# Shaping a minibinder against a bacterial methyltransferase domain

The surface our binder covered was a helix lying beside a strand, bordered by loops and part of another helix. It offered nonpolar patches, exposed backbone and several charged side chains, many of them acidic. It belonged to a methyltransferase domain-containing protein from Gammaproteobacteria.

Here is the target: MPASKANEIRTRGITILQKSHPDIRRLRREAHIPSIHGNKVWNSSFVVMDYLKRHRPPEGSRHMDIGCGWGVLAVYSAKRLGLDVTAVDADPDVFPYLDLHAERNGVTITTRRARFERLTRKQMQGVHTITGADVCFWDELTPVLFKLIRRALSAGVQQIIIADPGRAPFYALAEQCIERFDARLEERRTSKPRPASADLLIIEPPR

And here is the starting minibinder, 77 residues long: MRLRIVRVIRFNDRLFVIVRSRRSRYVLSVRRGDDGDGWKIRILAMRRGGRYFFRFDPRDRRFFRRVARALRRYLRR

Here is the predicted structure of the unmutated complex.
Amino acid sequence: MPASKANEIRTRGITILQKSHPDIRRLRREAHIPSIHGNKVWNSSFVVMDYLKRHRPPEGSRHMDIGCGWGVLAVYSAKRLGLDVTAVDADPDVFPYLDLHAERNGVTITTRRARFERLTRKQMQGVHTITGADVCFWDELTPVLFKLIRRALSAGVQQIIIADPGRAPFYALAEQCIERFDARLEERRTSKPRPASADLLIIEPPR
Amino acid sequence: MRLRIVRVIRFNDRLFVIVRSRRSRYVLSVRRGDDGDGWKIRILAMRRGGRYFFRFDPRDRRFFRRVARALRRYLRR
């Protein structure tokens, strides 16, 4: 049970501000942003957090969170896992929300505006872990993310985790990665702040 | 034990099928067989109890026949 107010979730040692929080409302008014950032449900991110806690990257290693949104997973990775986090999103209007969460949780996170197609092999060199929660939501993203994953593996990334509630393009991506990269697909569950689940596409090359 | 088709999701030439049986959950990829004689079924994910399994014996024909039967019933609805 999170020790939260109606406008905050406190879980896993981080604080997440909800749509109703005054600071979130202020950002929405100032940016005149559509409601796509309100009422966020972070179940996939929570499942990834739990997975990473049990399959921990080396402390201080580089972590890239793609499709970072408001930065909930990125903040957890920096604060609780001690990772050097770069948060990537194509929509620059998410970054004020990410910055607010980073400030509220006392962490520094590097942000980068980029579409998935534009993340290069070179930009991923030296990255140990890539995560993406709820990023494969359109059919066109299946080949885009497959190619990104291929580039990431060729750049030496050691751990890739893509989480999804079970959409068709995600399962198509998972099948291709299982065939090509010996990936795994696991349904994982979490109990906090509420019971939830997500499917994790996991690629952890053997050494 | 009885297999239960929980969800069928169509994507191009594939069906992605979620199956439950007692304490097991499977994610399957289903397509038309090479000869057109039925279904080619691949297990993408399998969880039994609290354990994750990544590979399944491809010779377990009873499981795949039960899935095919259940899927045909489901698709006729």
């Amino acid at each position: 049970m999170p020790a939260s107010k109606a406008n905050e979730i406190r879980t896993r040692g981080i604080t997440i501000l909800q749509k109703s929080h005054p600071d979130i409302r202020r950002l929405r008014r100032e940016a005149h942003i559509p409601s796509i950032h309100g009422n966020k449900v972070w179940n996939s991110s929570f499942v990834v957090m739990d997975y990473l806690k049990r399959h921990r990257p080396p402390e201080g290693s580089r972590h890239m969170d793609i499709g970072c949104g408001w930065g909930v997973l990125a903040v957890y990775s920096a604060k609780r896992l001690g990772l050097d986090v770069t948060a990537v999103d194509a929509d620059p209007d998410v970054f004020p929300y990410l910055d607010l969460h980073a400030e509220r949780n006392g962490v520094t996170i590097t942000t980068r505006r980029a579409r998935f197609e534009r993340l290069t092999r070179k930009q991923m060199q030296g990255v140990h872990t890539i995560t993406g929660a709820d990023v494969c939501f359109w059919d066109e993203l299946t080949p885009v993310l497959f190619k990104l994953i291929r580039r990431a593996l060729s750049a030496g990334v050691q751990q890739i985790i893509i989480a999804d509630p079970g959409r068709a393009p995600f399962y198509a991506l998972a099948e291709q990665c299982i065939e090509r990269f010996d990936a795994r697909l696991e349904e994982r569950r979490t109990s906090k702040p509420r019971p939830a689940s997500a499917d994790l596409l996991i690629i952890e090359p053997p050494r | 034990m009885r297999l239960r088709i929980v969800r069928v999701i169509r994507f191009n030439d594939r069906l992605f099928v979620i199956v439950r049986s007692r304490r097991s959950r499977y994610v399957l990829s289903v397509r038309r067989g090479d000869d057109g004689d039925g279904w080619k079924i691949r297990i993408l994910a399998m969880r039994r109890g609290g354990r994750y399994f990544f590979r399944f014996d491809p010779r377990d024909r009873r499981f795949f026949r039960r899935v095919a039967r259940a899927l045909r019933r489901y698709l006729r609805r």

All the structures and effects you will meet were computed, with outcomes judged at the predicted interface, and none was measured.

The binder laid its strands across the target's helix around Tyr171 and Glu175, and along the target's strand from Arg184 to Arg189. Each mutant was built on the best design so far, which I'll call the reference. Substitutions were always in the binder.

## 1. Phe11 to Tyr, Phe16 to Tyr

We began on the binder's first two strands. Phe11 rested against the target's Asp139, Ala168, Pro169 and Ala172, and Phe16 against Tyr171 and Ala172. The predicted verdict on making both tyrosine: binding improved.

Both rings kept their neighbors. Tyr11 added hydrogen bonds to the target's Thr142 and the Asp139 backbone, and Tyr16 added one to Glu175. The hydroxyls probably found polar partners at the rim of a nonpolar patch, though we can't divide the credit. This mutant became the reference.

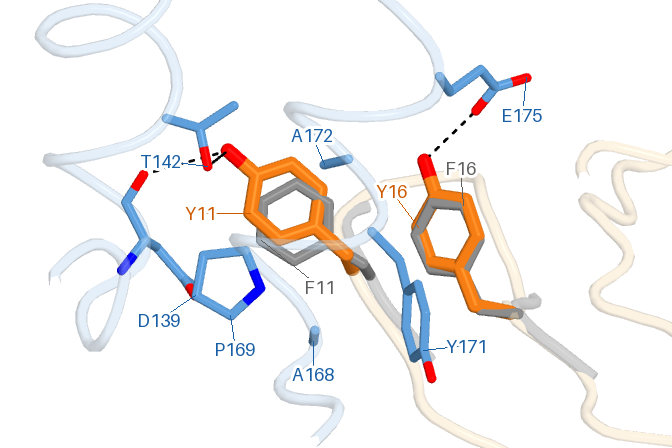
Phe11 to Tyr and Phe16 to Tyr near the target's Asp139, Thr142, Tyr171 and Glu175, with old side chains gray, new ones orange and target residues blue. Here and below, any dashes link polar atoms that lie close in one sampled model; the text counts only contacts that most of the models share.

## 2. Ile9 to Leu

Ile9, on the first strand, touched the target's Ala168 and Tyr171. Leucine in its place was predicted to be favorable for binding.

Its partners were the same, so the contacts don't explain the gain. Perhaps branching farther from the backbone gave a better fit. Leu9 was carried forward.

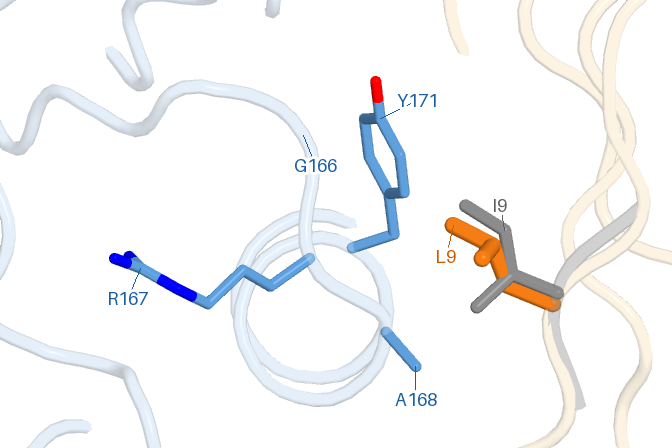
Ile9 to Leu beside the target's Ala168 and Tyr171.

## 3. Tyr16 to Val, Arg25 to Lys, Tyr52 to Ile

Tyr16 bridged the target's Tyr171 and Glu175. Arg25, on the third strand, hydrogen-bonded to Tyr171 and paired with Glu187 and Asp199. Tyr52, on the fifth, lay along Glu186 to Arg188. Compared with the reference, this mutant showed a large loss of predicted affinity.

No reliable pose emerged. Removing two rings and arginine's branched charged tip may have loosened several anchors at once.

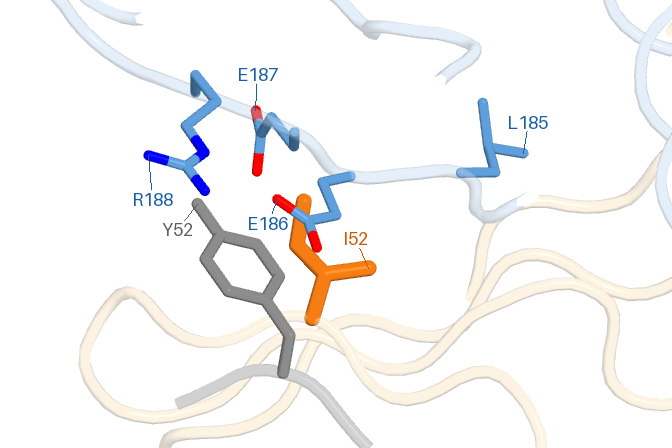
Tyr52 to Ile, laid onto the earlier design's pose, near the target's Glu186, Glu187 and Arg188.

## 4. Arg7 to Lys, Leu9 to Gln, Val27 to Leu

Arg7 hydrogen-bonded to the backbone of the target's Gly166, while Leu9 and the third strand's Val27 both met Tyr171, Val27 also reaching Leu185. These substitutions probably left the binder holding less tightly, by the prediction.

Lys7 only grazed Gly166, and Leu27 lost Leu185. Gln9 bonded to the Gly166 and Ala168 backbone but left Tyr171, as did the binder's Ile18 and Arg25. The new hydrogen bonds apparently couldn't repay the lost packing.

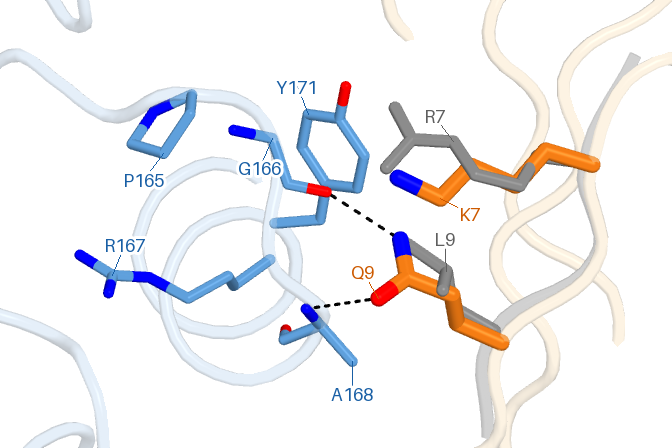
Leu9 to Gln and Arg7 to Lys near the target's Gly166, Ala168 and Tyr171.

## 5. Tyr16 to Ile

Here Tyr16, which spanned the target's Tyr171, Ala172 and Glu175, changed alone. Predicted affinity afterward stood below that of the reference.

Ile16 touched only Tyr171, and the binder's Tyr52 slipped off Arg188. Being nonpolar was evidently not enough: the site seemed to reward the ring's reach and its hydroxyl.

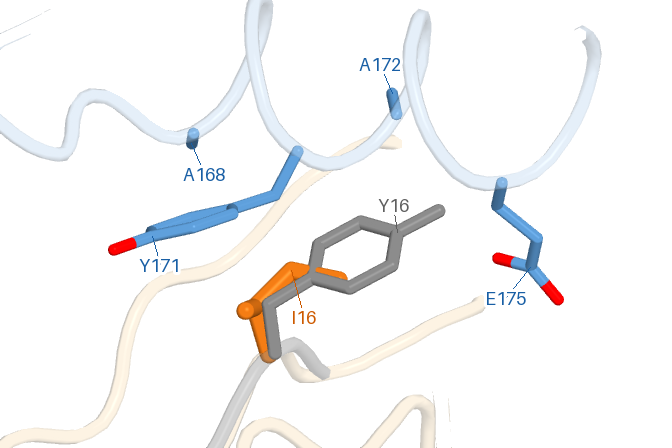
Tyr16 to Ile facing the target's Tyr171, Ala172 and Glu175.

## 6. Arg7 to Gln, Val30 to Ala, Phe54 to Pro

Arg7 had its bond to the target's Gly166, Val30 had no steady partner, and Phe54, in a loop, leaned on Arg184 and Glu186. This mutant against the reference: about equivalent in the prediction.

Gln7 hardly reached Gly166, and neither Ala30 nor Pro54 held a lasting contact, while the binder's Leu9 picked up Arg167. The lost contacts were perhaps peripheral. The reference stayed.

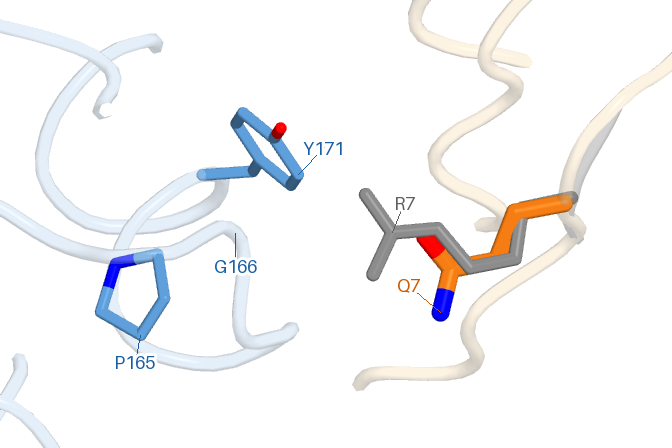
Arg7 to Gln near the target's Pro165, Gly166 and Tyr171.

## 7. Asn12 to Gly, Tyr16 to His, Phe56 to Pro

Asn12 and Phe56 sat in loops without steady target contact, and Tyr16 sat on the target's helix. The computed verdict on this trio: binding worsened.

His16 still touched Tyr171 and Ala172 and hydrogen-bonded to Glu175, but no longer packed against that glutamate, and the binder's Tyr11 lost Ala168. The smaller ring may have filled the site poorly, or glycine and proline may have disturbed the loops.

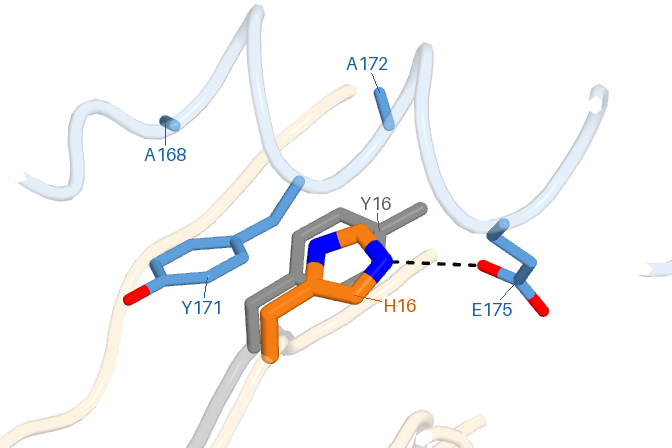
Tyr16 to His beside the target's Tyr171, Ala172 and Glu175.

## 8. Tyr11 to Ala, Arg14 to Gln, Ser29 to Ala

Tyr11 lodged between the target's helices. Arg14, on the second strand, formed a salt bridge with Glu175, and Ser29, on the third, hydrogen-bonded to it. The combination was predicted to be highly unfavorable for binding.

It yielded no trustworthy complex. Losing a large ring along with polar partners of Glu175 was plausibly too much, but no single substitution could be blamed.

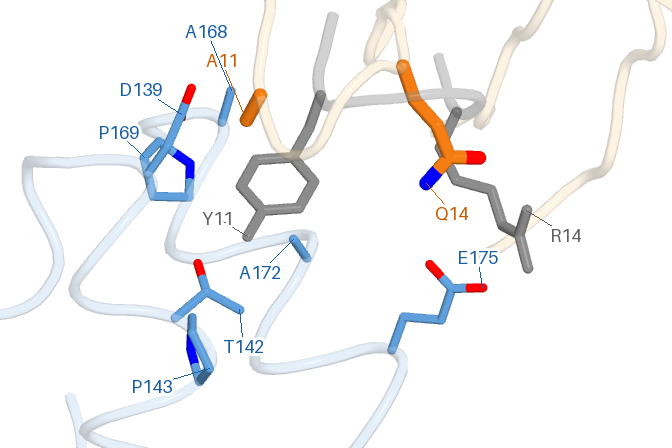
Tyr11 to Ala and Arg14 to Gln near the target's Asp139, Thr142, Ala172 and Glu175.

## 9. Arg47 to Ile

Arg47, on the fourth strand, paired with the target's Glu187 but also sat near the like-charged Arg189. Relative to the reference, the isoleucine mutant lost predicted affinity.

Ile47 merely rested against Glu187. I'd infer that the salt bridge was worth more than the nearby repulsion cost.

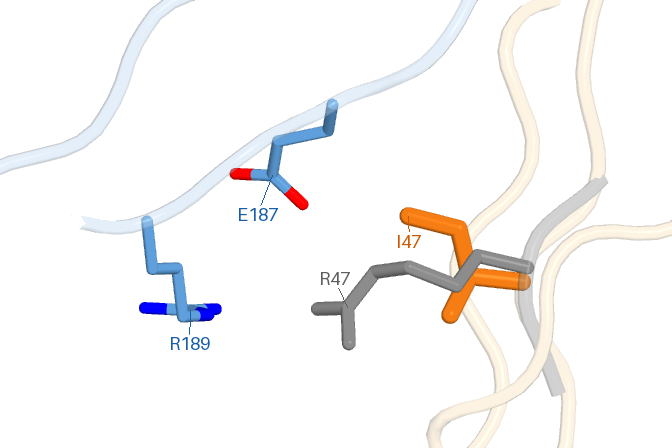
Arg47 to Ile near the target's Glu187 and Arg189.

## 10. Tyr52 to Phe

Tyr52 covered the target's Glu186, Glu187 and Arg188 and hydrogen-bonded to the Glu187 backbone. Phenylalanine probably left binding about as tight, as modelled.

The ring kept its neighbors and the hydrogen bond disappeared, suggesting this hydroxyl added little. The reference was unchanged.

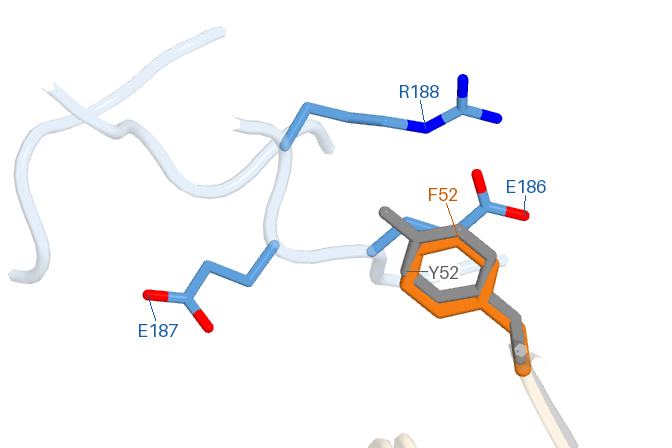
Tyr52 to Phe along the target's Glu186, Glu187 and Arg188.

## 11. Leu9 to Phe, Tyr16 to Ala, Phe54 to Asp

Leu9 and Tyr16 both pressed on the target's Tyr171, and Phe54 on Arg184 and Glu186. Expected affinity after these substitutions stood far below the reference's.

No dependable pose was found. Phe9 may have crowded the helix, Ala16 left a gap, or Asp54 repelled Glu186.

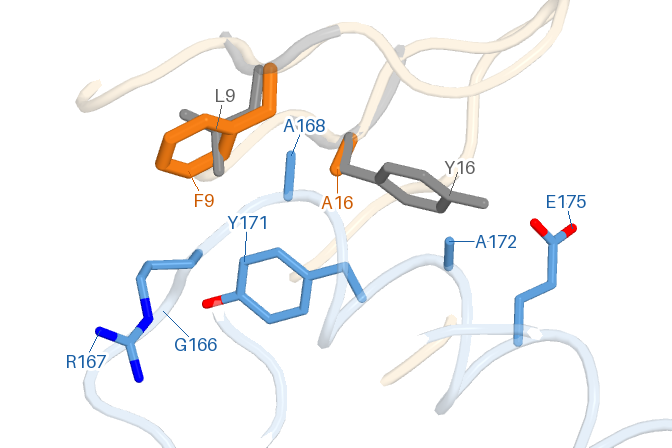
Leu9 to Phe and Tyr16 to Ala near the target's Ala168, Tyr171 and Glu175.

## 12. Arg7 to Glu, Tyr16 to Glu, Val27 to Thr

Arg7 reached the target's Gly166, Tyr16 bonded to Glu175, and Val27 touched Tyr171 and Leu185. This mutant against the reference: much weaker in the prediction.

Again the complex was too uncertain to read. Glu16 would put negative charge beside Glu175, and Thr27 a hydroxyl on a nonpolar patch, both plausible liabilities.

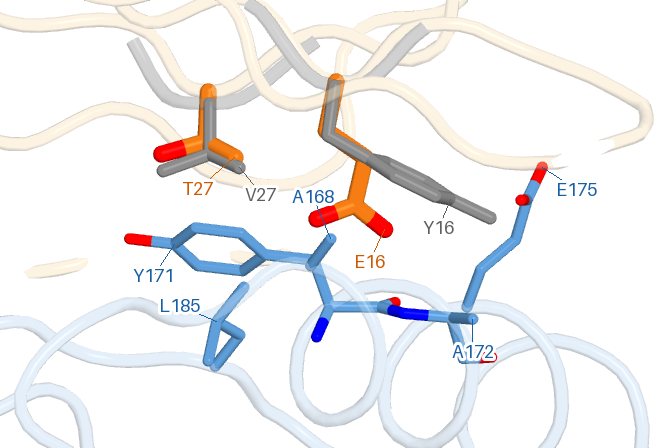
Tyr16 to Glu and Val27 to Thr, laid onto the earlier design's pose, near the target's Tyr171, Glu175 and Leu185.

## 13. Ser29 to Ala, Tyr52 to Asn, Phe54 to Pro

Ser29 hydrogen-bonded to the target's Glu175, while Tyr52 and Phe54 lay along the target's strand. The modelled verdict on these three: binding improved.

Ala29 nestled against Glu175. Asn52 touched Glu186 and kept the bond to the Glu187 backbone, and Pro54 met Arg184. Elsewhere, the binder's Arg47 settled against Glu187 and Arg189, and its Arg55 bonded to the Asp182 backbone. Smaller side chains may have let this edge sit closer, though none earned the credit alone. All three entered the reference.

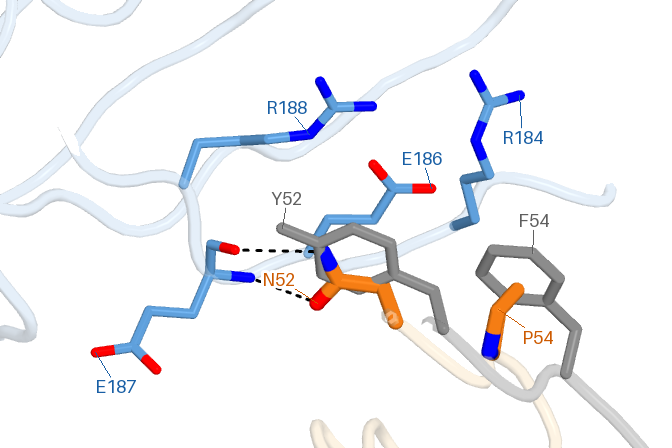
Tyr52 to Asn and Phe54 to Pro along the target's Arg184, Glu186 and Glu187.

## 14. Arg10 to Gln

Arg10, on the first strand, only brushed the target's Ala168. Glutamine there was predicted to be roughly neutral for binding.

It brushed Ala168 just as lightly. Neighboring strand residues point opposite ways, so position 10 probably faced away from the interface. Arg10 stayed.

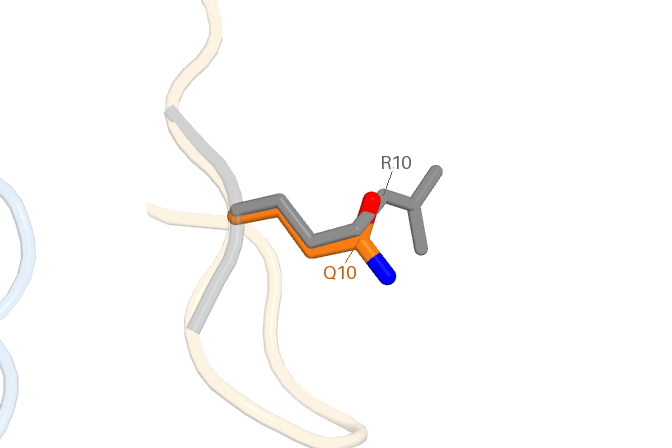
Arg10 to Gln, with no target residue close enough to be drawn.

## 15. Arg7 to Gln

This time Arg7, with its bond to the target's Gly166 backbone, changed alone. Compared with the reference, the mutant showed essentially no change in computed affinity.

Gln7 had no steady partner, so that bond appeared dispensable, echoing the sixth mutant. The reference kept Arg7.

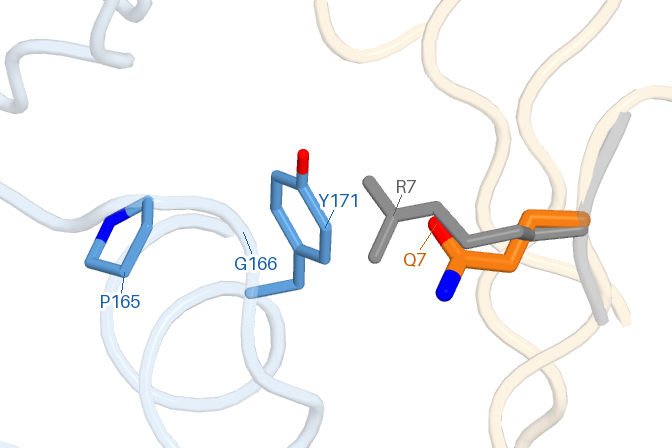
Arg7 to Gln beside the target's Pro165 and Gly166.

## 16. Tyr16 to His, Arg25 to Tyr, Arg47 to Tyr

Tyr16 held the target's Glu175, Arg25 paired with Asp199, and Arg47 with Glu187. According to the prediction, these substitutions probably left binding far looser.

No convincing pose remained. Tyrosines could not replace the salt bridges, and His16 may have compounded the loss.

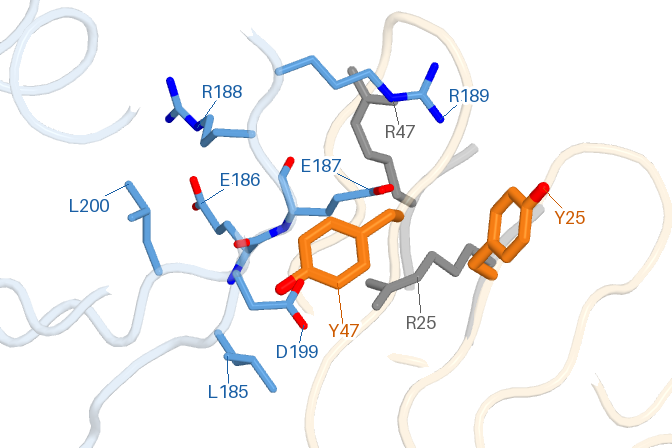
Arg47 to Tyr and Arg25 to Tyr, laid onto the earlier design's pose, near the target's Glu187, Arg189 and Asp199.

## What this target wants

The thirteenth mutant was the best overall, with a confidently modelled interface and predicted binding far better than the start. It carried Leu9, Tyr11, Tyr16, Ala29, Asn52 and Pro54.

Its sequence: MRLRIVRVLRYNDRLYVIVRSRRSRYVLAVRRGDDGDGWKIRILAMRRGGRNFPRFDPRDRRFFRRVARALRRYLRR

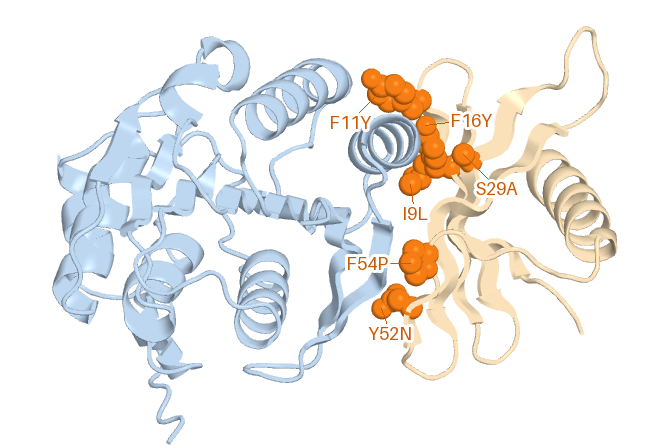
The final complex, with the target pale blue, the binder pale orange and side chains that differ from the start as orange spheres.

The predictions favored nonpolar cover for the target's Ala168, Tyr171 and Ala172, supplied by the binder's Leu9, Ile18 and Val27 and by tyrosines at 11 and 16, whose hydroxyls reached Asp139, Thr142 and Glu175. Around that core they favored arginines facing acids: the binder's Arg47 at Glu187, and, with less direct evidence, Arg14 at Glu175 and Arg25 at Asp199. Compact residues at binder positions 29, 52 and 54 did well as a set, while 7 and 10 tolerated glutamine.

What the predictions discouraged most consistently was replacing the binder's Tyr16, since every mutant that did so fared worse. They also argued against giving up Arg47's charge to escape a nearby repulsion and, more tentatively, against trading packing on the target's Tyr171 for polar contacts.